The target is a DUF5919 domain-containing protein from Micromonospora coxensis.

Target sequence: MAELQQRIREGVDVRFLVLNPRSPHVEATAREFMISTVQLREENRLHLRSLIDLRDFSLACEAGSARPGSVAIRLYDAPPRMRSYSFDQPDGTSFFVPYLNRSPSRPLPVFEARNDAAVAQRYLAAIENLWSAPDTVTAEAFLAQDPSYL

Starting binder: MRRRRPRKVDALLGGDPAEARRFLRELEEAFDAYEDDGASSLAAAYERRGKKVTRYPTPDPDVVVFIPED

Structure prediction before any mutation:
Amino acid sequence: MAELQQRIREGVDVRFLVLNPRSPHVEATAREFMISTVQLREENRLHLRSLIDLRDFSLACEAGSARPGSVAIRLYDAPPRMRSYSFDQPDGTSFFVPYLNRSPSRPLPVFEARNDAAVAQRYLAAIENLWSAPDTVTAEAFLAQDPSYL
Amino acid sequence: MRRRRPRKVDALLGGDPAEARRFLRELEEAFDAYEDDGASSLAAAYERRGKKVTRYPTPDPDVVVFIPED
């Protein structure tokens, strides 16, 4: 947390795209990762809390800093297929971790690729489609509909 | 050693049952790999943090596949 906060203070912009905890896909996801749905729902709540705290940290920095990075959070409603980290599109590097069926989320193969590689472009385009999908909502909109969730 | 400073990161997180700390640790490891200018990679960042890693080279020198163990 402290290391990521420092990068945000230094001006790094961060976008988080996470599974909507109210998605019907949460139960299927727990089954695919071979864990309990109750545990997954609690982990998702704590995870979203942490992301909101990062966004609040960025907003607080704006009051006293020259230019902190922004934090944006969106919640998607589709079966999770992977996790990934993409730096400095279009000319940076991405790390993709595709999920398997009926298998824990760790350990898994990691695909590291430059963003301009053909394989990376296919995944990055799909992720951007998910970010901008009509059923992907901001964390703010989600909490407005479910104010007691956190 | 030269380090590049990222300007932005996009993190796709897929309903993974992780504590916030475990998720943030993986993101920090990805930052370390990206910031290490030159030959370093996420695999190397894992190794510097004590994880064992199996690497699988590919025909494309810009694409690396590896499995972190633990």
């Amino acid at each position: 947390m402290a290391e990521l906060q420092q990068r945000i203070r230094e001006g790094v912009d961060v976008r988080f795209l996470v599974l909507n905890p109210r998605s019907p896909h949460v139960e299927a996801t727990a089954r695919e990762f071979m864990i309990s749905t109750v545990q997954l729902r609690e982990e998702n709540r704590l995870h979203l809390r942490s992301l909101i705290d990062l966004r609040d940290f960025s907003l607080a920095c704006e009051a006293g800093s020259a230019r902190p990075g922004s934090v944006a959070i969106r919640l998607y409603d589709a079966p999770p297929r992977m996790r990934s980290y993409s730096f400095d599109q279009p000319d940076g590097t991405s790390f993709f971790v595709p999920y398997l069926n009926r298998s824990p989320s760790r350990p898994l193969p990691v695909f590291e690729a430059r963003n301009d590689a053909a394989v990376a472009q296919r995944y990055l385009a799909a992720i951007e489609n998910l970010w901008s999908a009509p059923d992907t909502v901001t964390a703010e909109a989600f909490l407005a509909q479910d104010p007691s969730y956190l | 050693m030269r380090r590049r400073r990222p300007r932005k990161v996009d993190a796709l997180l897929g309903g993974d049952p992780a504590e916030a700390r475990r998720f943030l640790r993986e993101l920090e490891e990805a930052f370390d790999a990206y910031e290490d200018d030159g030959a370093s990679s996420l695999a190397a960042a894992y190794e510097r943090r004590g994880k064992k890693v199996t690497r699988y080279p590919t025909p494309d020198p810009d694409v690396v596949v590896f499995i972190p163990e633990d």

Every structure here is a prediction, and each verdict on binding is computed from it rather than measured.

Q: What happens with the binder swaps E26->V, Y34->V, S41->A and D60->F? E26 salt-bridges the target's R83 and R106, Y34 hydrogen-bonds to its D88, and the other two only graze it.

A: Computed binding goes down. V26 and V34 still touch aromatic residues on the target, but valine cannot make those polar links, which may explain the drop.

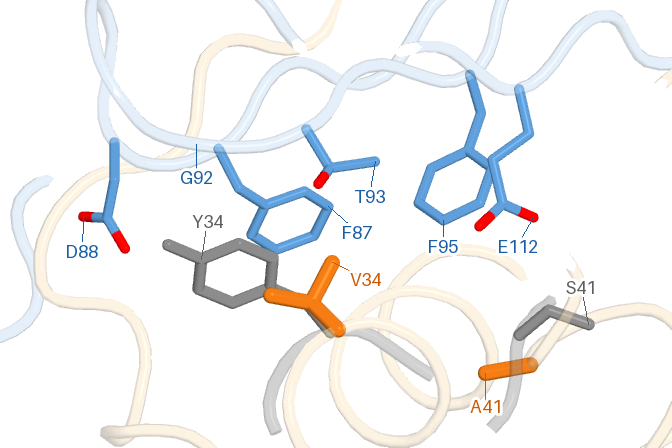
Y34->V and S41->A near the target's F87, D88, F95 and E112, with old side chains gray, new ones orange and target residues blue. Here and below, any dashes link polar atoms that lie close in one sampled model; the text goes by what most predictions agree on, which may be fewer bonds.

Q: How about K8->S, D10->E, R25->Q and V64->T? K8 lies against the target's D13 and D88, D10 salt-bridges its R15, V64 pairs backbones with its E112, and R25 has no steady partner.

A: Predicted affinity decreases. S8 loses side-chain packing, while E10 keeps its salt bridge but nears the target's E128, possibly causing repulsion.

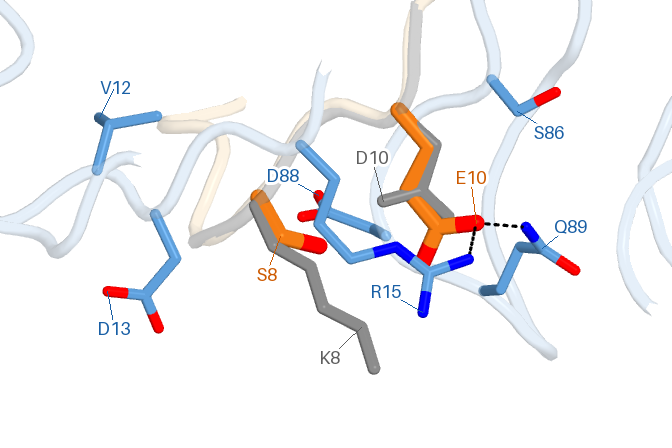
K8->S and D10->E with the target's D13, R15, D88 and Q89.

Q: What about R7->H, D16->S, Y34->M and V63->N? The binder's R7 hydrogen-bonds through its backbone, and V63 makes little contact. D16 salt-bridges the target's R83, and Y34 bonds to its D88.

A: This variant is expected to be a weaker binder. H7 preserves the backbone bonds, but S16 gives up the salt bridge and M34 the hydrogen bond. Their nonpolar contacts apparently do not compensate.

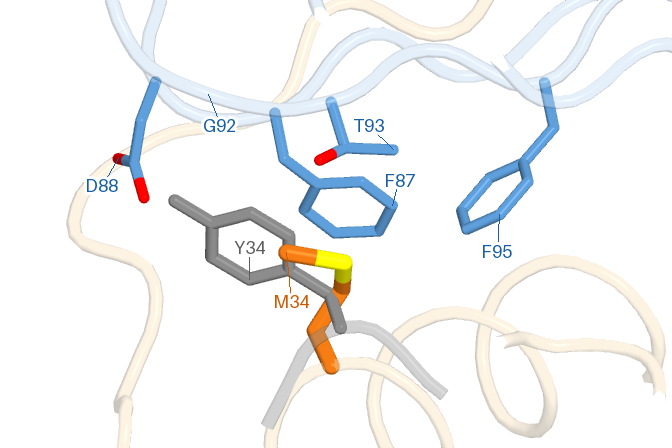
Y34->M among the target's F87, D88, T93 and F95.

Q: What do A11->G and V64->P do? Both original residues pair backbones with the target, and A11 also rests on its F16 and Y85.

A: They are expected to reduce affinity. Backbone pairing survives, but G11 has no methyl group to offer those rings. Glycine and proline also tend to destabilize strands, so either could be responsible.

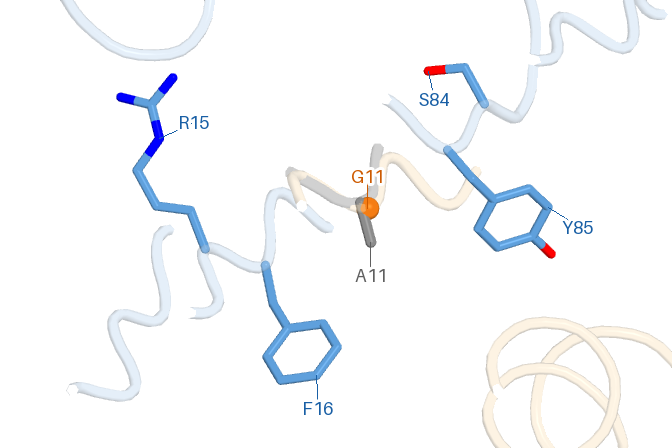
A11->G beside the target's F16 and Y85.

Q: How does the binder take V9->R and P17->Y? V9 sits against the target's V14 and F87, and P17 against its F33, I35 and L40.

A: Predicted affinity decreases, and the binder shifts position. R9 salt-bridges the target's D88, Y17 moves to its V18 and N44, and some strand pairing disappears. The larger side chains may not fit the original hydrophobic sites.

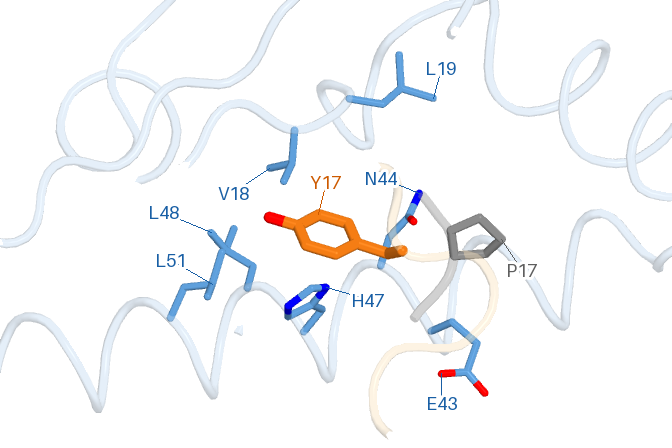
P17->Y near the target's V18, N44 and H47, with the old binder overlaid on the new pose.

Q: What comes of D10->E, A11->W, P17->Y and D62->Q? The first three positions touch the target's R15, F16 and L40 respectively, and D62 contacts its R114 close to its D116.

A: Computed binding goes down. W11 retains alanine's partners, and Q62 gains a hydrogen bond to the target's D116. However, Y17 loses the target's F33 and I35, and E10 again approaches its E128, both plausible costs.

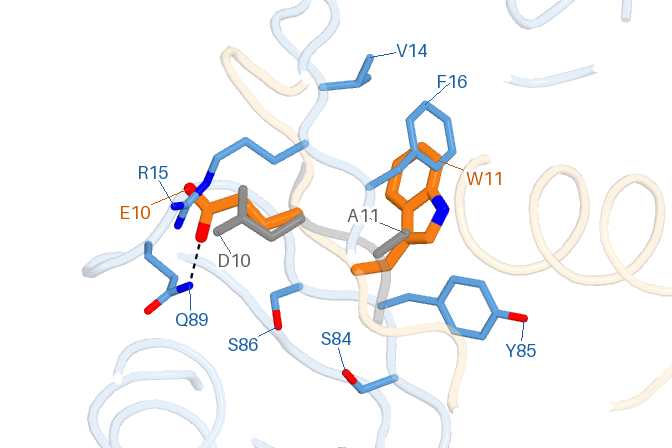
A11->W and D10->E with the target's R15, F16, Y85 and Q89.

Q: What if the swaps are K8->S, A18->D, A20->L and E26->D? K8 contacts the target's D13 and D88, E26 its R83, Y85 and R106, and both alanines hardly reach it.

A: Predicted affinity increases, and all four swaps enter the baseline. L20 nestles against the target's E43, N44 and H47, while D18 and D26 salt-bridge its R106. S8 keeps its backbone bonds. Leucine's extra reach and the added acid may outweigh the lost R83 and Y85 contacts at position 26, though no swap is tested alone.

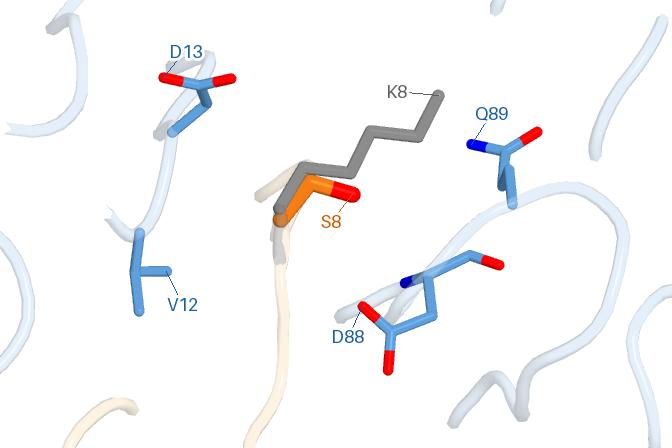
K8->S alongside the target's D13, D88 and Q89.

Q: Where do L13->V and D62->N take this baseline? L13 pairs backbones with the target's L17 and touches its V18, while D62 sits at its R114, near its D116.

A: Computed binding stays about the same, so neither swap is kept. V13 adds contact with the target's H47, and N62 removes a like-charge pairing, with no evident net benefit.

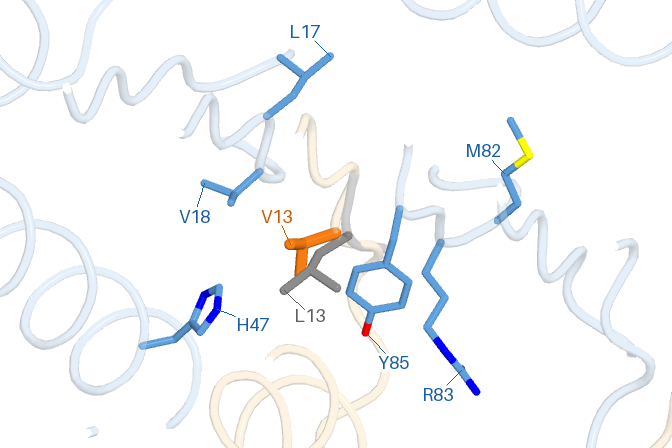
L13->V next to the target's L17, V18 and H47.

Q: What follows from V9->D, D16->Q, R21->Y and F31->M? V9 pairs with the target's strand, D16 bonds to its S105, R21 salt-bridges its E43, and F31 lies on its L4, R7, V12 and F87.

A: The variant is expected to be a much weaker binder. D9 salt-bridges the target's R15 but loses its backbone bonds and hydrophobic contacts, and neighboring strand pairing unravels. Charge at this nonpolar site is a likely culprit, although the S105, E43 and V12 contacts go too.

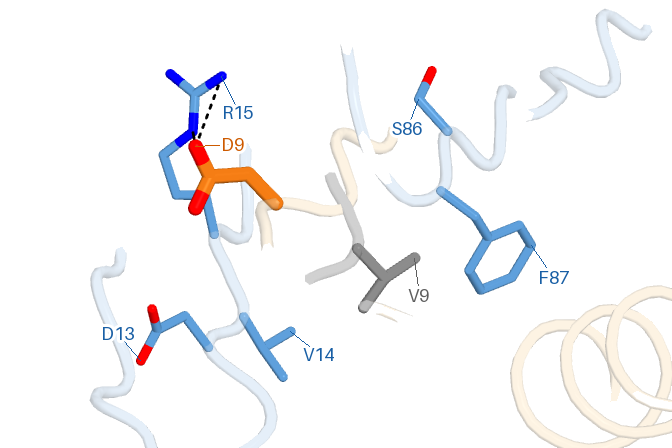
V9->D with the target's V14, R15 and F87.

Q: How do R2->K, P17->A, F31->Y and D60->E fare? P17 touches the target's I35 and L40, F31 occupies the patch around its L4 and F87, and R2 and D60 contribute little contact.

A: Computed binding goes down sharply. A17 only skims the surface, and Y31 loses the target's L4 and F87. Alanine may be too small, and tyrosine's hydroxyl may be unwelcome among nonpolar groups.

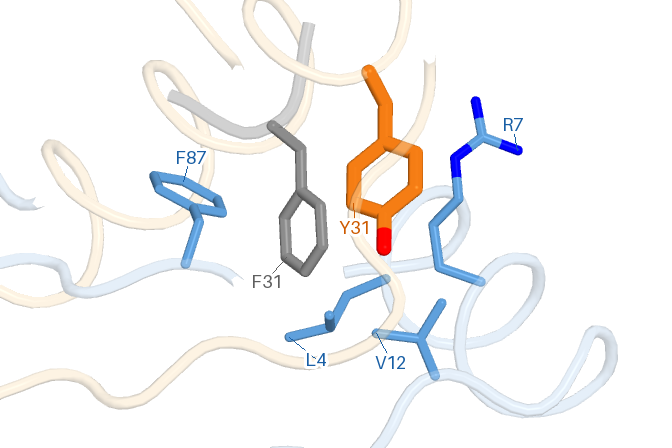
F31->Y near the target's L4, R7, V12 and F87.

Q: What is the effect of R7->E and E19->K? The binder's R7 salt-bridges the target's D88 and D91, while E19 lies against its R83 and hydrogen-bonds to its Y99.

A: Predicted affinity decreases steeply. E7 forfeits the salt bridges, and K19 loses the hydrogen bond and puts positive charge beside the target's R83. Both reversals probably work against the local charge pattern.

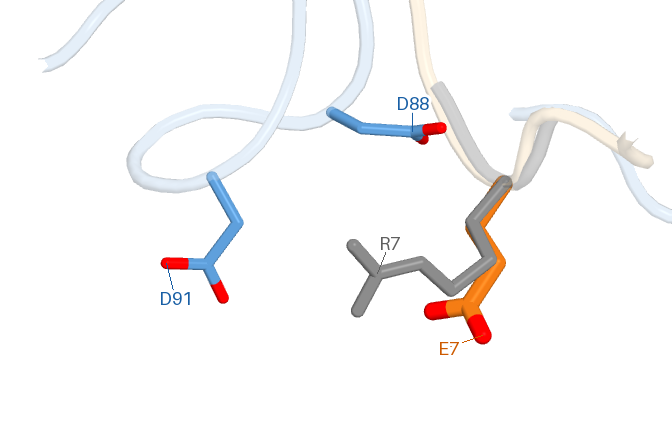
R7->E by the target's D88 and D91.

Q: What about L13->V together with P68->V? L13 contacts the target's L17 and V18, and P68 rests on its V110.

A: The pair is expected to enhance affinity and joins the baseline. V13 again reaches the target's H47. V68 makes little contact, but the binder's E69 now meets the target's P107, while D62 lets go of its R114. Since L13->V brought no gain alongside D62->N, replacing the strand proline may matter, though the contacts do not settle it.

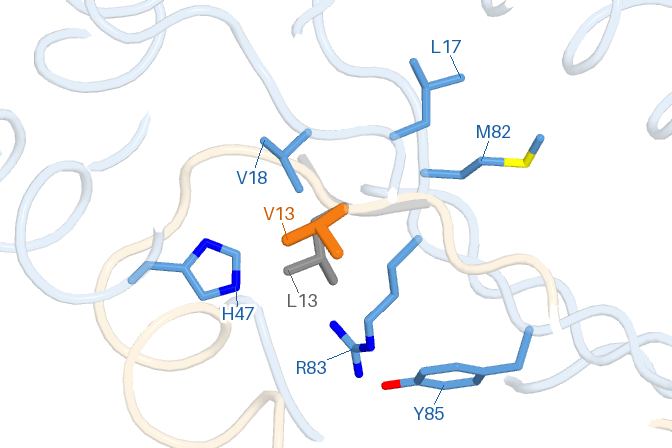
L13->V with the target's L17, V18 and H47.

Q: How do R5->E and E35->D play out? R5 brushes the target's E10, and E35 salt-bridges the target's R7.

A: Computed binding goes down. D35 keeps the salt bridge and E5 remains peripheral, so the contacts offer no clear explanation.

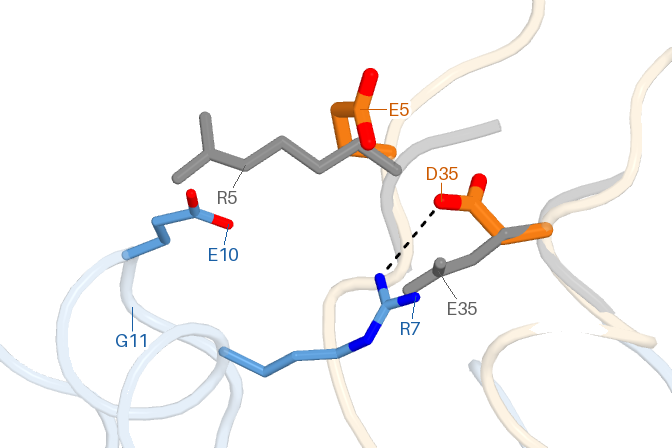
E35->D and R5->E near the target's R7, E10 and G11.

Q: What happens with D10->E, E19->R, L27->E and A30->S? D10 and E19 salt-bridge the target's R15 and R83 respectively. L27 touches its L4, F16 and Y85, and A30 its Y85, F87 and F95.

A: A much weaker binder is expected. Both salt bridges vanish. E27 hydrogen-bonds to the target's H47 but loses its L4, and S30 keeps alanine's neighbors. Placing polar groups against these aromatic rings probably adds to the cost.

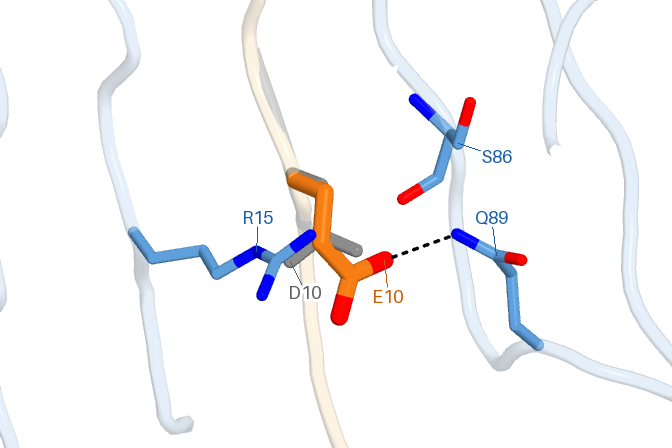
D10->E with the target's R15, S86 and Q89.

Q: And F23->L with D62->Y? F23 sits against the target's F16, H47 and L51, while D62 now only grazes the area around its R114.

A: Predicted affinity decreases markedly. Y62 gains contact with the target's R114, but L23 no longer reaches its F16. Leucine may underfill a site suited to a ring, though the tyrosine could share the blame.

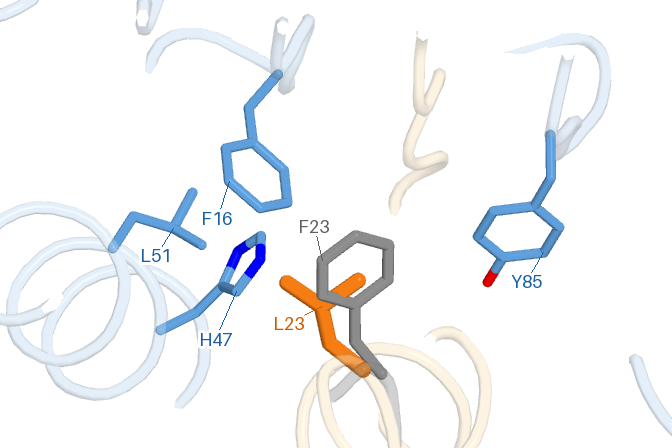
F23->L among the target's F16, H47, L51 and Y85.

Q: What do P6->G and V9->E bring? P6 lightly touches the target, and V9 lies on its V14 and F87.

A: Computed binding goes down a long way. E9 keeps its backbone pairing and salt-bridges the target's R7, but loses its V14, while G6 has no steady contact. As with arginine and aspartate, charge seems ill-suited to position 9, though glycine may also loosen the preceding loop.

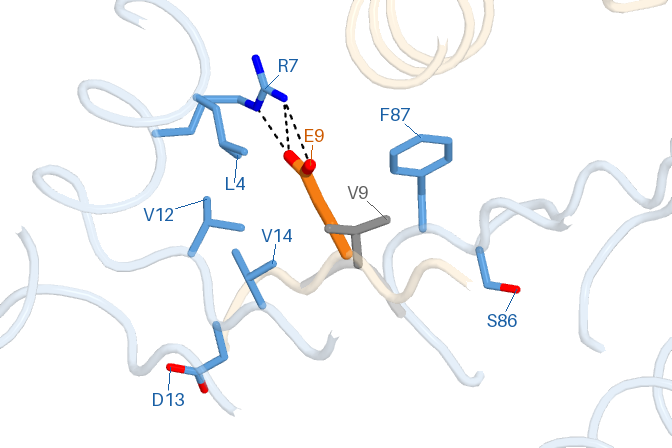
V9->E near the target's R7, V12, V14 and F87.

The best design overall carries K8->S, L13->V, A18->D, A20->L, E26->D and P68->V. It has a confidently predicted interface and is expected to be a far stronger binder than the start.

Final binder: MRRRRPRSVDALVGGDPDELRRFLRDLEEAFDAYEDDGASSLAAAYERRGKKVTRYPTPDPDVVVFIVED

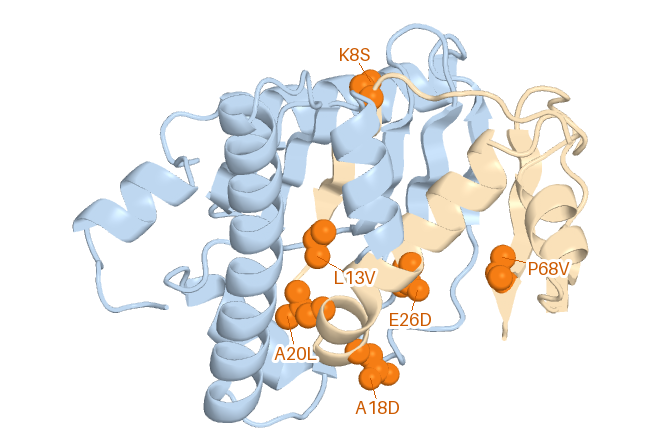
The final complex, with the target pale blue, the binder pale orange and changed side chains as orange spheres.

The predictions favor a binder that pairs backbones with the target's strands through binder positions 7 to 13 and 64 to 66, then covers the nearby hydrophobic surface. That means small nonpolar residues at V9, A11 and A30, proline at 17, leucines at 20 and 27, and phenylalanines at 23 and 31. Y34 offers both a ring for the target's F87 and a hydroxyl for its D88.

Around this core, the favored charges are complementary: the binder's R7 faces the target's D91, D10 its R15, E19 its R83, R21 its E43, and D26 its R106. Because the swaps came in groups, each preference is an inference. The predictions argue against charge at 9 or 27, charge reversals at 7 and 19, lengthening D10, and shrinking the side chains at 11, 17 or 23.